Mutating a nanobody against a YbaY family lipoprotein

The target was a YbaY family lipoprotein from Gammaproteobacteria, possibly a single domain of it.

Target sequence: MTDTTQIALNIVYSIGQAEQPAGMTVTLTDITHADKAKTVFATGANSAPSSPCAYTFNIDKSTIVFGNQYQVTVNVKTDAGTQYQDTRTFSLVADNDAHVFGLKLSRQ

Starting nanobody, numbered sequentially along the chain: EVKLVESGGGLVQPGGSLRLSCAASGSTFILLYMGWYRQTPGKQRDLVADISKGGSTDYGDSVKGRFTISRDNTKNTVYLQMNSLKPEDTAVYYCYGFSEYSPIYWGQGTQVTVSS

Here is the predicted structure of the unmutated complex.
């Protein structure tokens, strides 16, 4: 009985010894129709948690369509400017399901 | 209930070698990634190495060329061959693994001590 659905990300990345994580962005985009892609969640922070980390966010159900294809992208930027990213495509299939994803960020 | 069981840690002299193993039990599926992080007191966990189900590897900068990760998907087991060990490799080594739609699983950790 909630008007939100939760997405939980378990984020793993490895950065070089001379670097520190400095920022993290998370986006969720409806990609069901490539020419009409719509970002439904976006956040950015001037810091990033140490790997490994959990990141959980809630999405208003009025902004999503269950059954559509979504893409989550996580990017971590280091104090040296290096970027680490992973992208996962999935369908949101029910409004009460826990949506848990493991992401292994790769250097870009 | 997936459980990760490490083995192979211990005390070794500088320049020596150890082989760590980690088996995933209680899983009916092959984990997407398996590998190790390590932690020294007062520091964050660092990636040592991991390997995907398809064989792609990633190594921490400080261990490249000295450590080799491999896996046996039929046993859901990952191996870390550690050569040319240095005192700075002393740490607790934690096995980890995850699949596309799972939490990250962690082992209890095994101590590796490199000391003369």
């Amino acid at each position: 009985m909630t008007d939100t659905t939760q997405i939980a990300l378990n984020i793993v990345y490895s950065i070089g010894q001379a670097e520190q994580p400095a920022g993290m962005t998370v986006t969720l985009t409806d990609i069901t129709h490539a020419d009409k892609a719509k970002t439904v969640f976006a956040t950015g922070a001037n810091s990033a948690p140490s790997s490994p980390c959990a990141y959980t966010f809630n999405i208003d159900k009025s902004t999503i369509v269950f059954g559509n294809q979504y893409q989550v992208t996580v990017n971590v930027k280091t104090d040296a400017g290096t970027q680490y990213q992973d992208t996962r495509t999935f369908s949101l299939v029910a409004d009460n399901d826990a949506h848990v994803f493991g992401l292994k960020l790769s250097r870009q | 209930e997936v459980k990760l069981v490490e083995s192979g840690g211990g005390l070794v002299q500088p320049g020596g070698s150890l082989r760590l193993s980690c088996a995933a039990s209680g899983s009916t599926f092959i984990l997407l990634y398996m590998g190790w992080y390590r932690q020294t007191p007062g520091k964050q966990r660092d990636l040592v190495a991991d390997i995907s189900k398809g064989g792609s590897t990633d190594y921490g900068d400080s261990v490249k060329g000295r450590f080799t990760i491999s896996r046996d998907n039929t046993k859901n087991t990952v191996y870390l061959q550690m050569n040319s060990l240095k005192p700075e490799d002393t740490a607790v080594y934690y096995c980890y693994g995850f699949s596309e739609y799972s939490p990250i699983y962690w082992g209890q950790g095994t101590q590796v001590t490199v000391s003369s």

All structures and binding effects described here were predicted by computation, not measured.

Round 1 made Y101W and S102L in the nanobody's CDR3 loop. Tyr101 had rested against the target's Phe101, while Ser102 only grazed the target. The variant was predicted to bind less strongly than the starting design, which stayed. It could not be placed reliably on the target; the added bulk may have crowded the loop.

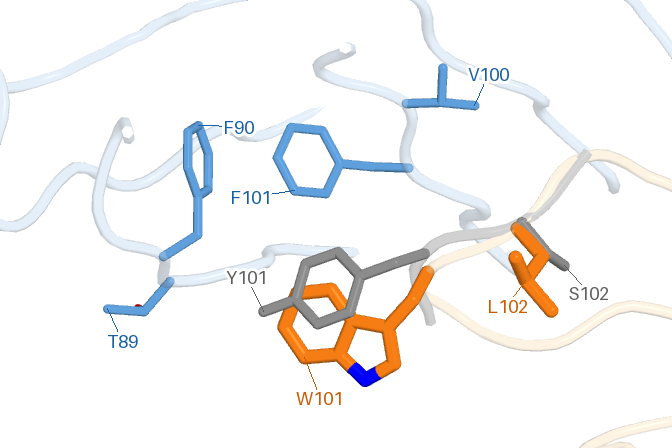
Y101W and S102L near target Val100 and Phe101, with old side chains gray, new ones orange and target residues blue. Here and below, any dashes link polar atoms that lie close in one sampled model; the discussion ignores those that don't recur across predictions.

Round 2 made F98L and E100D in CDR3. Phe98 had touched target Val12, Gly102 and Leu103, and Glu100 had formed a salt bridge with target Arg88. The pair was predicted to favor binding and became the best design so far. Leu98 met target Asn10, Val12 and Gly102, while Asp100 kept the salt bridge and hydrogen-bonded to the Gly102 backbone. Shorter side chains of similar character perhaps seated the loop better, since the binder's Ser99 also gained a backbone bond to Gly102.

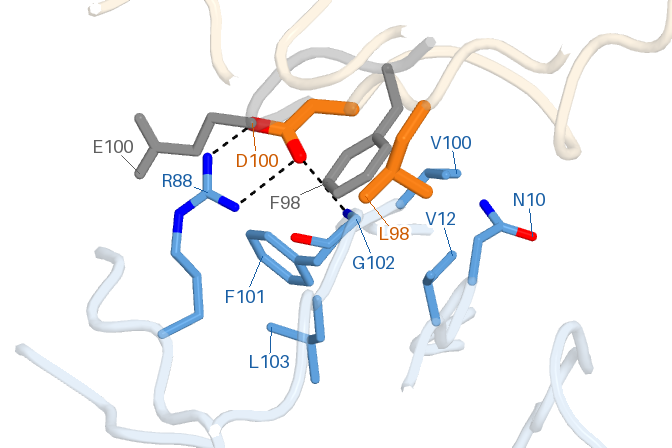
F98L and E100D with target Asn10, Val12, Arg88 and Gly102.

Round 3 combined K53S in CDR2, where Lys53 had no lasting contact, with D100Y, which replaced the acid paired with target Arg88. Against the best design so far, the variant lost on predicted affinity and was dropped. Ser53 made no lasting contact either. Tyr100 lay against Arg88 and bonded to the target backbone at Thr89 and Gly102, but these contacts probably could not replace the charge pair.

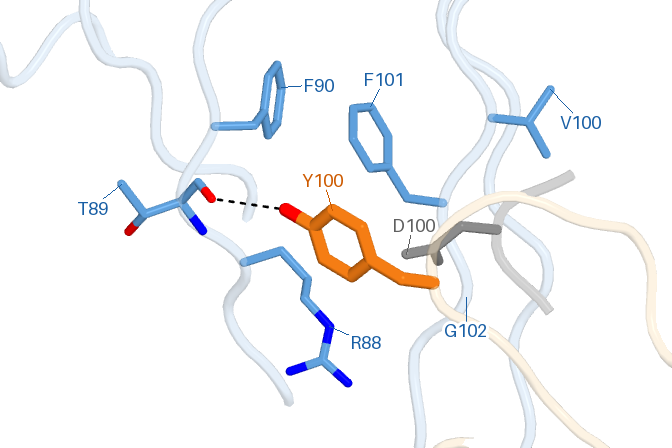
D100Y with target Arg88, Thr89 and Gly102.

Round 4 made Y33S in CDR1 and L98F in CDR3. Tyr33 had leaned on target Lys104, and Leu98 on target Asn10, Val12 and Gly102. The mutations were expected to lower affinity sharply and were discarded. No dependable complex emerged. The starting design had bound in the model with Phe98, so suspicion fell more on removing the ring that covered the lysine's hydrocarbon stem.

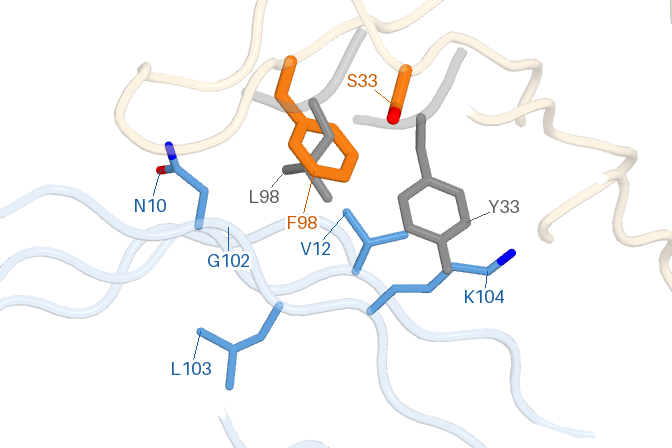
Y33S and L98F with target Val12, Gly102 and Lys104.

Round 5 made D100I and P103H in CDR3, replacing the partner of target Arg88 and a proline that brushed target Asn10. The variant was predicted to bind far less strongly, so the round 2 design stayed. Its position on the target was uncertain. Isoleucine cannot form a salt bridge, and losing proline may also have loosened the loop.

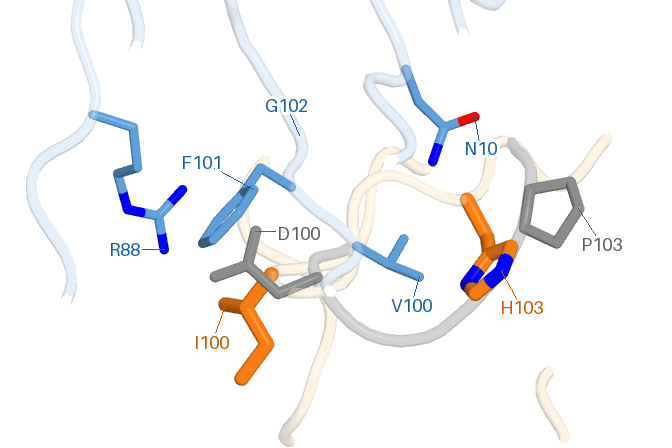
D100I and P103H, overlaid on the earlier design's pose, with target Asn10, Arg88 and Gly102.

Round 6 made Y96V and Y101R in CDR3. Tyr96 had covered target Val12, while Tyr101 now only skimmed target Val100. The pair was computed to be strongly unfavorable for binding and was dropped. Val96 lost Val12 and merely brushed target Pro52, and Arg101 added no firm contact. Valine was probably too short to fill the tyrosine's hydrophobic site.

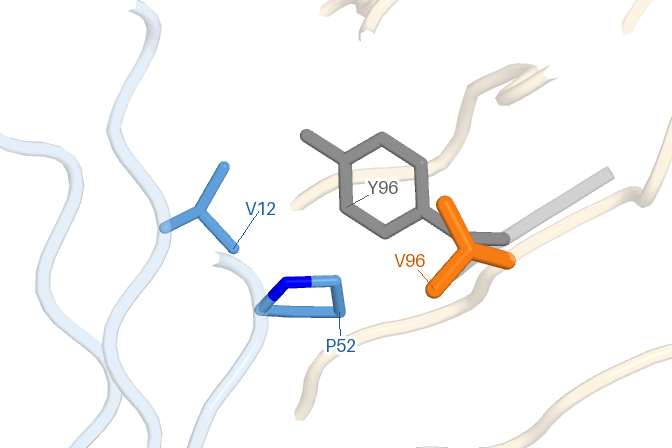
Y96V with target Val12 and Pro52.

Round 7 made S99N and S102M in CDR3, where the serines had bonded through backbone groups to target Gly102 and Asn10, respectively. The variant roughly tied on predicted affinity and was not kept. Met102 retained its bond. Asn99 lost the one to Gly102, but the binder's Tyr101 gained a backbone bond to target Val100, which may have compensated.

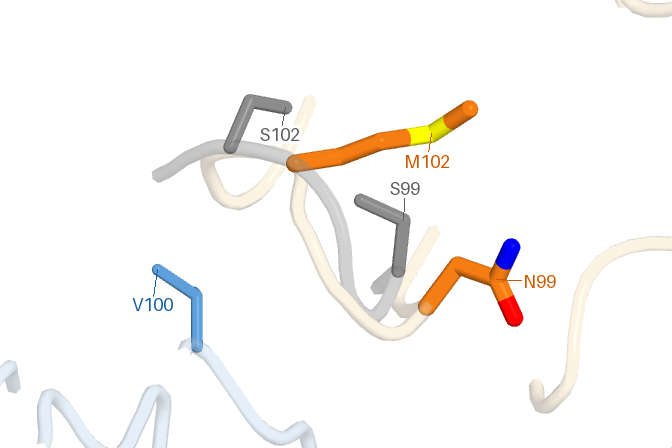
S99N and S102M with target Val100.

Round 8 made L32K and Y33W in CDR1, where Leu32 had touched target Gly102 and Tyr33 target Lys104. The mutations were expected to leave affinity about intact, and the round 2 design stayed. Trp33 still lay against Lys104, suggesting that another aromatic ring could serve. Lys32 put a positive charge near target Arg88, so a small gain and a small penalty could have cancelled.

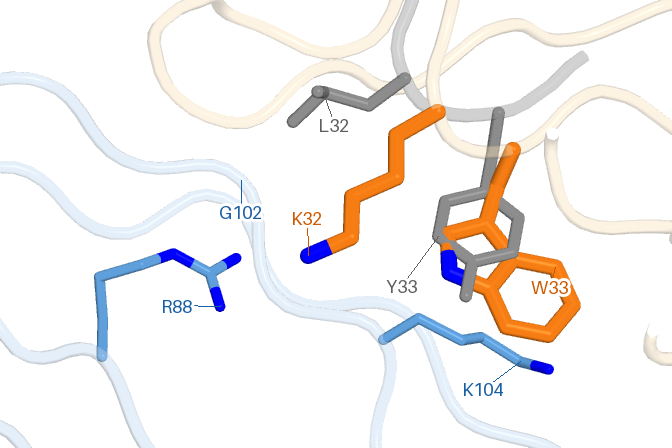
L32K and Y33W with target Arg88, Gly102 and Lys104.

Round 9 made Y33D and S99F, replacing the ring on target Lys104 and the serine whose backbone paired with target Gly102. Predicted binding was far weaker, and the variant was discarded. It had no trustworthy placement. An acid might seem a natural partner for lysine, but the binder's Asp50 and Asp58 already played that role. As in round 4, the missing ring was a plausible cause, though Phe99 may have contributed.

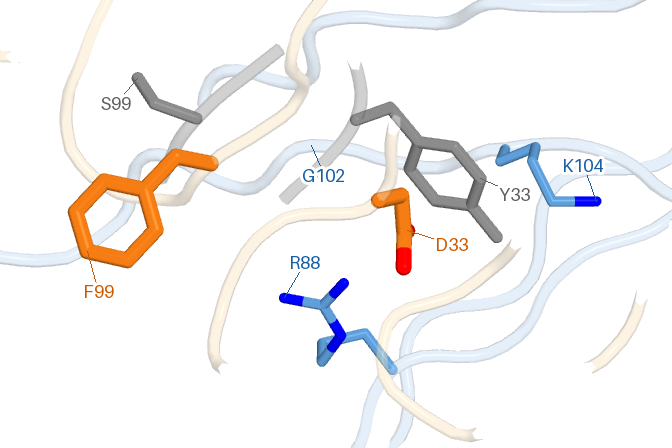
Y33D and S99F with target Arg88, Gly102 and Lys104.

Round 10 made L32Y in CDR1 and S99R in CDR3; both old residues had contacted target Gly102. The pair was predicted to favor binding and became the best design so far. Neither new residue touched the target more than lightly, so their own contacts did not explain the gain. The loop may have settled differently: Asp100 now reached target Phe101, and Tyr101 touched target Ala98 and paired backbones with target Val100.

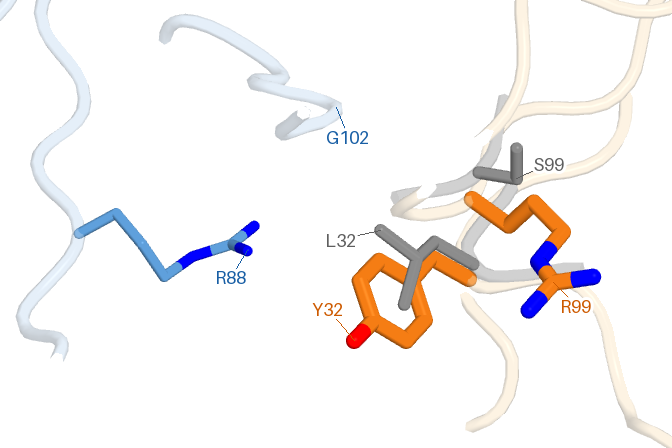
L32Y and S99R with target Arg88 and Gly102.

Round 11 made P103L and I104Y in CDR3. Pro103 had grazed target Asn10, and Ile104 had sat against target Asn10 and Pro52. The variant lost heavily on predicted affinity and was dropped. No reliable binding geometry was found. Tyrosine may have been too large for the isoleucine's space, or, as in round 5, the loop may have needed its proline.

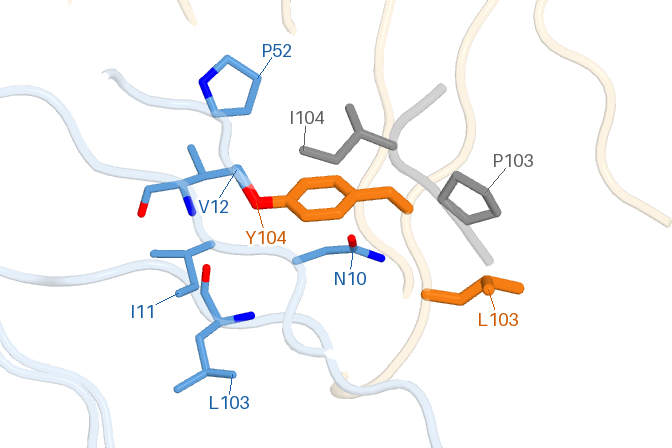
P103L and I104Y with target Asn10, Val12 and Pro52.

Round 12 made D100N and S102R in CDR3. Asp100 had contacted target Arg88, Phe101 and Gly102, and Ser102 had bonded to target Asn10. The mutations were expected to lower affinity, so the round 10 design stayed. Both new residues kept those contacts except the salt bridge to Arg88. Asparagine is nearly aspartate's shape without its charge, which pointed to the charge mattering, although Arg102 could share the blame.

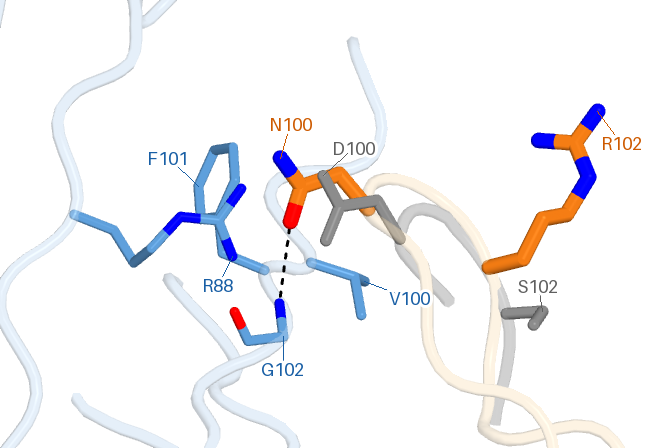
D100N and S102R with target Arg88, Phe101 and Gly102.

Round 13 made D50E in CDR2 and Y101V in CDR3. Asp50 had formed a salt bridge with target Lys104, and Tyr101 had contacted target Ala98 and the Val100 backbone. The variant was modelled as binding far less strongly and was discarded. Its docking was unreliable. Glutamate's extra length may have misplaced the charge, or valine, which branches next to the backbone, may have strained the loop.

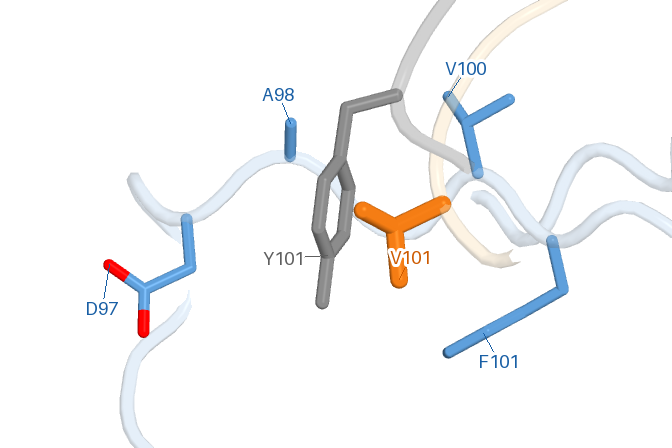
Y101V with target Ala98, Val100 and Phe101.

Round 14 paired L98K with Y101V, replacing the leucine on target Val12 and Gly102 and the tyrosine beside target Ala98 and Val100. The pair was predicted to be strongly unfavorable and was dropped. Again no dependable complex formed. Burying a lysine's charge in a hydrophobic site is usually costly, but valine, shared with round 13, could explain both losses.

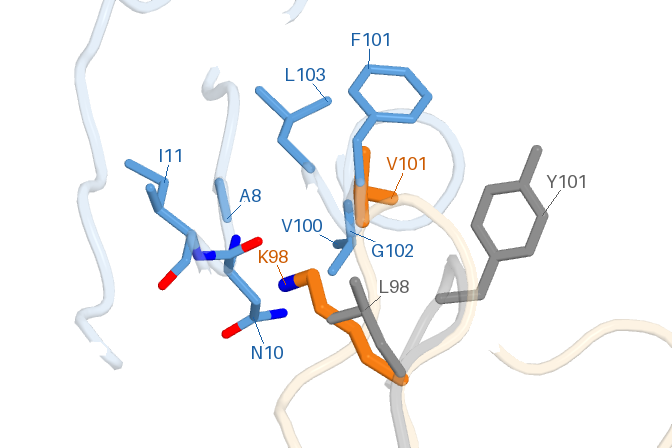
L98K and Y101V, overlaid on the earlier design's pose, with target Asn10, Val100 and Gly102.

Round 15 made L31F in CDR1, where Leu31 had no persistent contact, and Y101G, removing the ring that touched target Ala98. The variant won on predicted affinity and became the best design so far. Phe31 made no steady contact either. Gly101 kept the backbone bond to target Val100, and Leu98 regained target Asn10. Glycine's flexibility may have eased the backbone pairing, though its effect was not separated from that of Phe31.

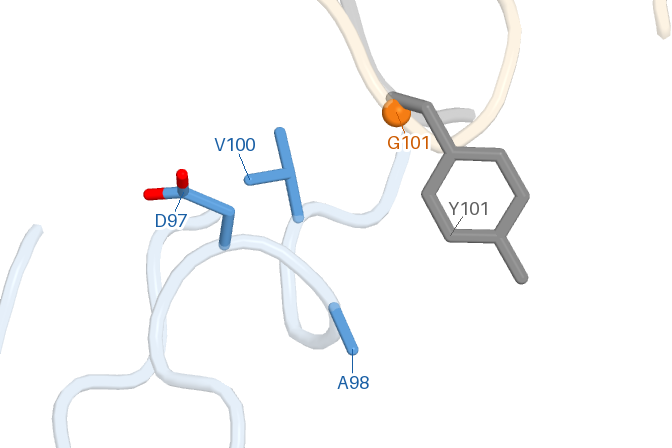
Y101G with target Asp97, Ala98 and Val100.

Round 16 made D100F and S102I in CDR3, replacing the acid paired with target Arg88 and the serine bonded to target Asn10. The mutations were expected to lower affinity greatly and were discarded. The variant could not be positioned with confidence. Like every other variant without an acid at position 100, it probably suffered from leaving Arg88 without its charged partner.

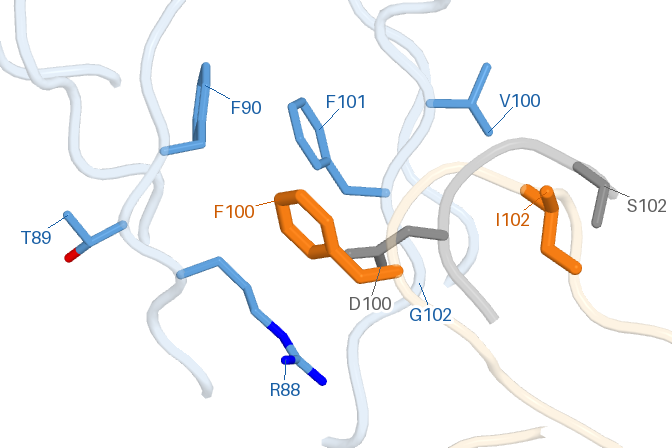
D100F and S102I with target Arg88, Phe101 and Gly102.

The best design overall came from round 15 and carried L31F, L32Y, F98L, S99R, E100D and Y101G. It was predicted to bind far better than the start, with a confidently modelled interface.

Final sequence: EVKLVESGGGLVQPGGSLRLSCAASGSTFIFYYMGWYRQTPGKQRDLVADISKGGSTDYGDSVKGRFTISRDNTKNTVYLQMNSLKPEDTAVYYCYGLRDGSPIYWGQGTQVTVSS

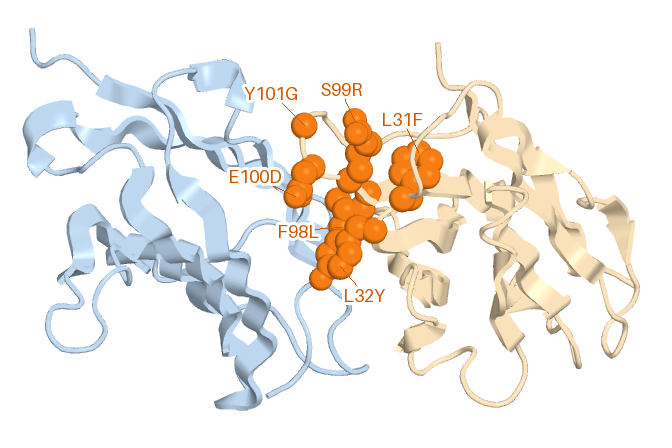
The final complex, with the target pale blue, the nanobody pale orange and the mutated side chains as orange spheres.

The predictions favored a binder that answers two positive charges on the target's strands. Target Arg88 was best met by an acid at binder position 100, and target Lys104 by Asp50 and Asp58 together with an aromatic ring at position 33. They also favored hydrophobic cover over target Val12 and Pro52, supplied by the binder's Tyr96, Leu98 and Ile104 and its framework residues Tyr37 and Trp106. CDR3 did well when it hydrogen-bonded to target Asn10 and the backbone at Val100 and Gly102, with glycine at binder position 101 and proline retained at 103.

Mutations always came in pairs, so individual preferences remain inferences. With that caution, the predictions argued against removing the acid at binder position 100, shrinking the rings at 33 or 96, lengthening Asp50, putting a charge at 98, placing valine at 101 or enlarging Ile104.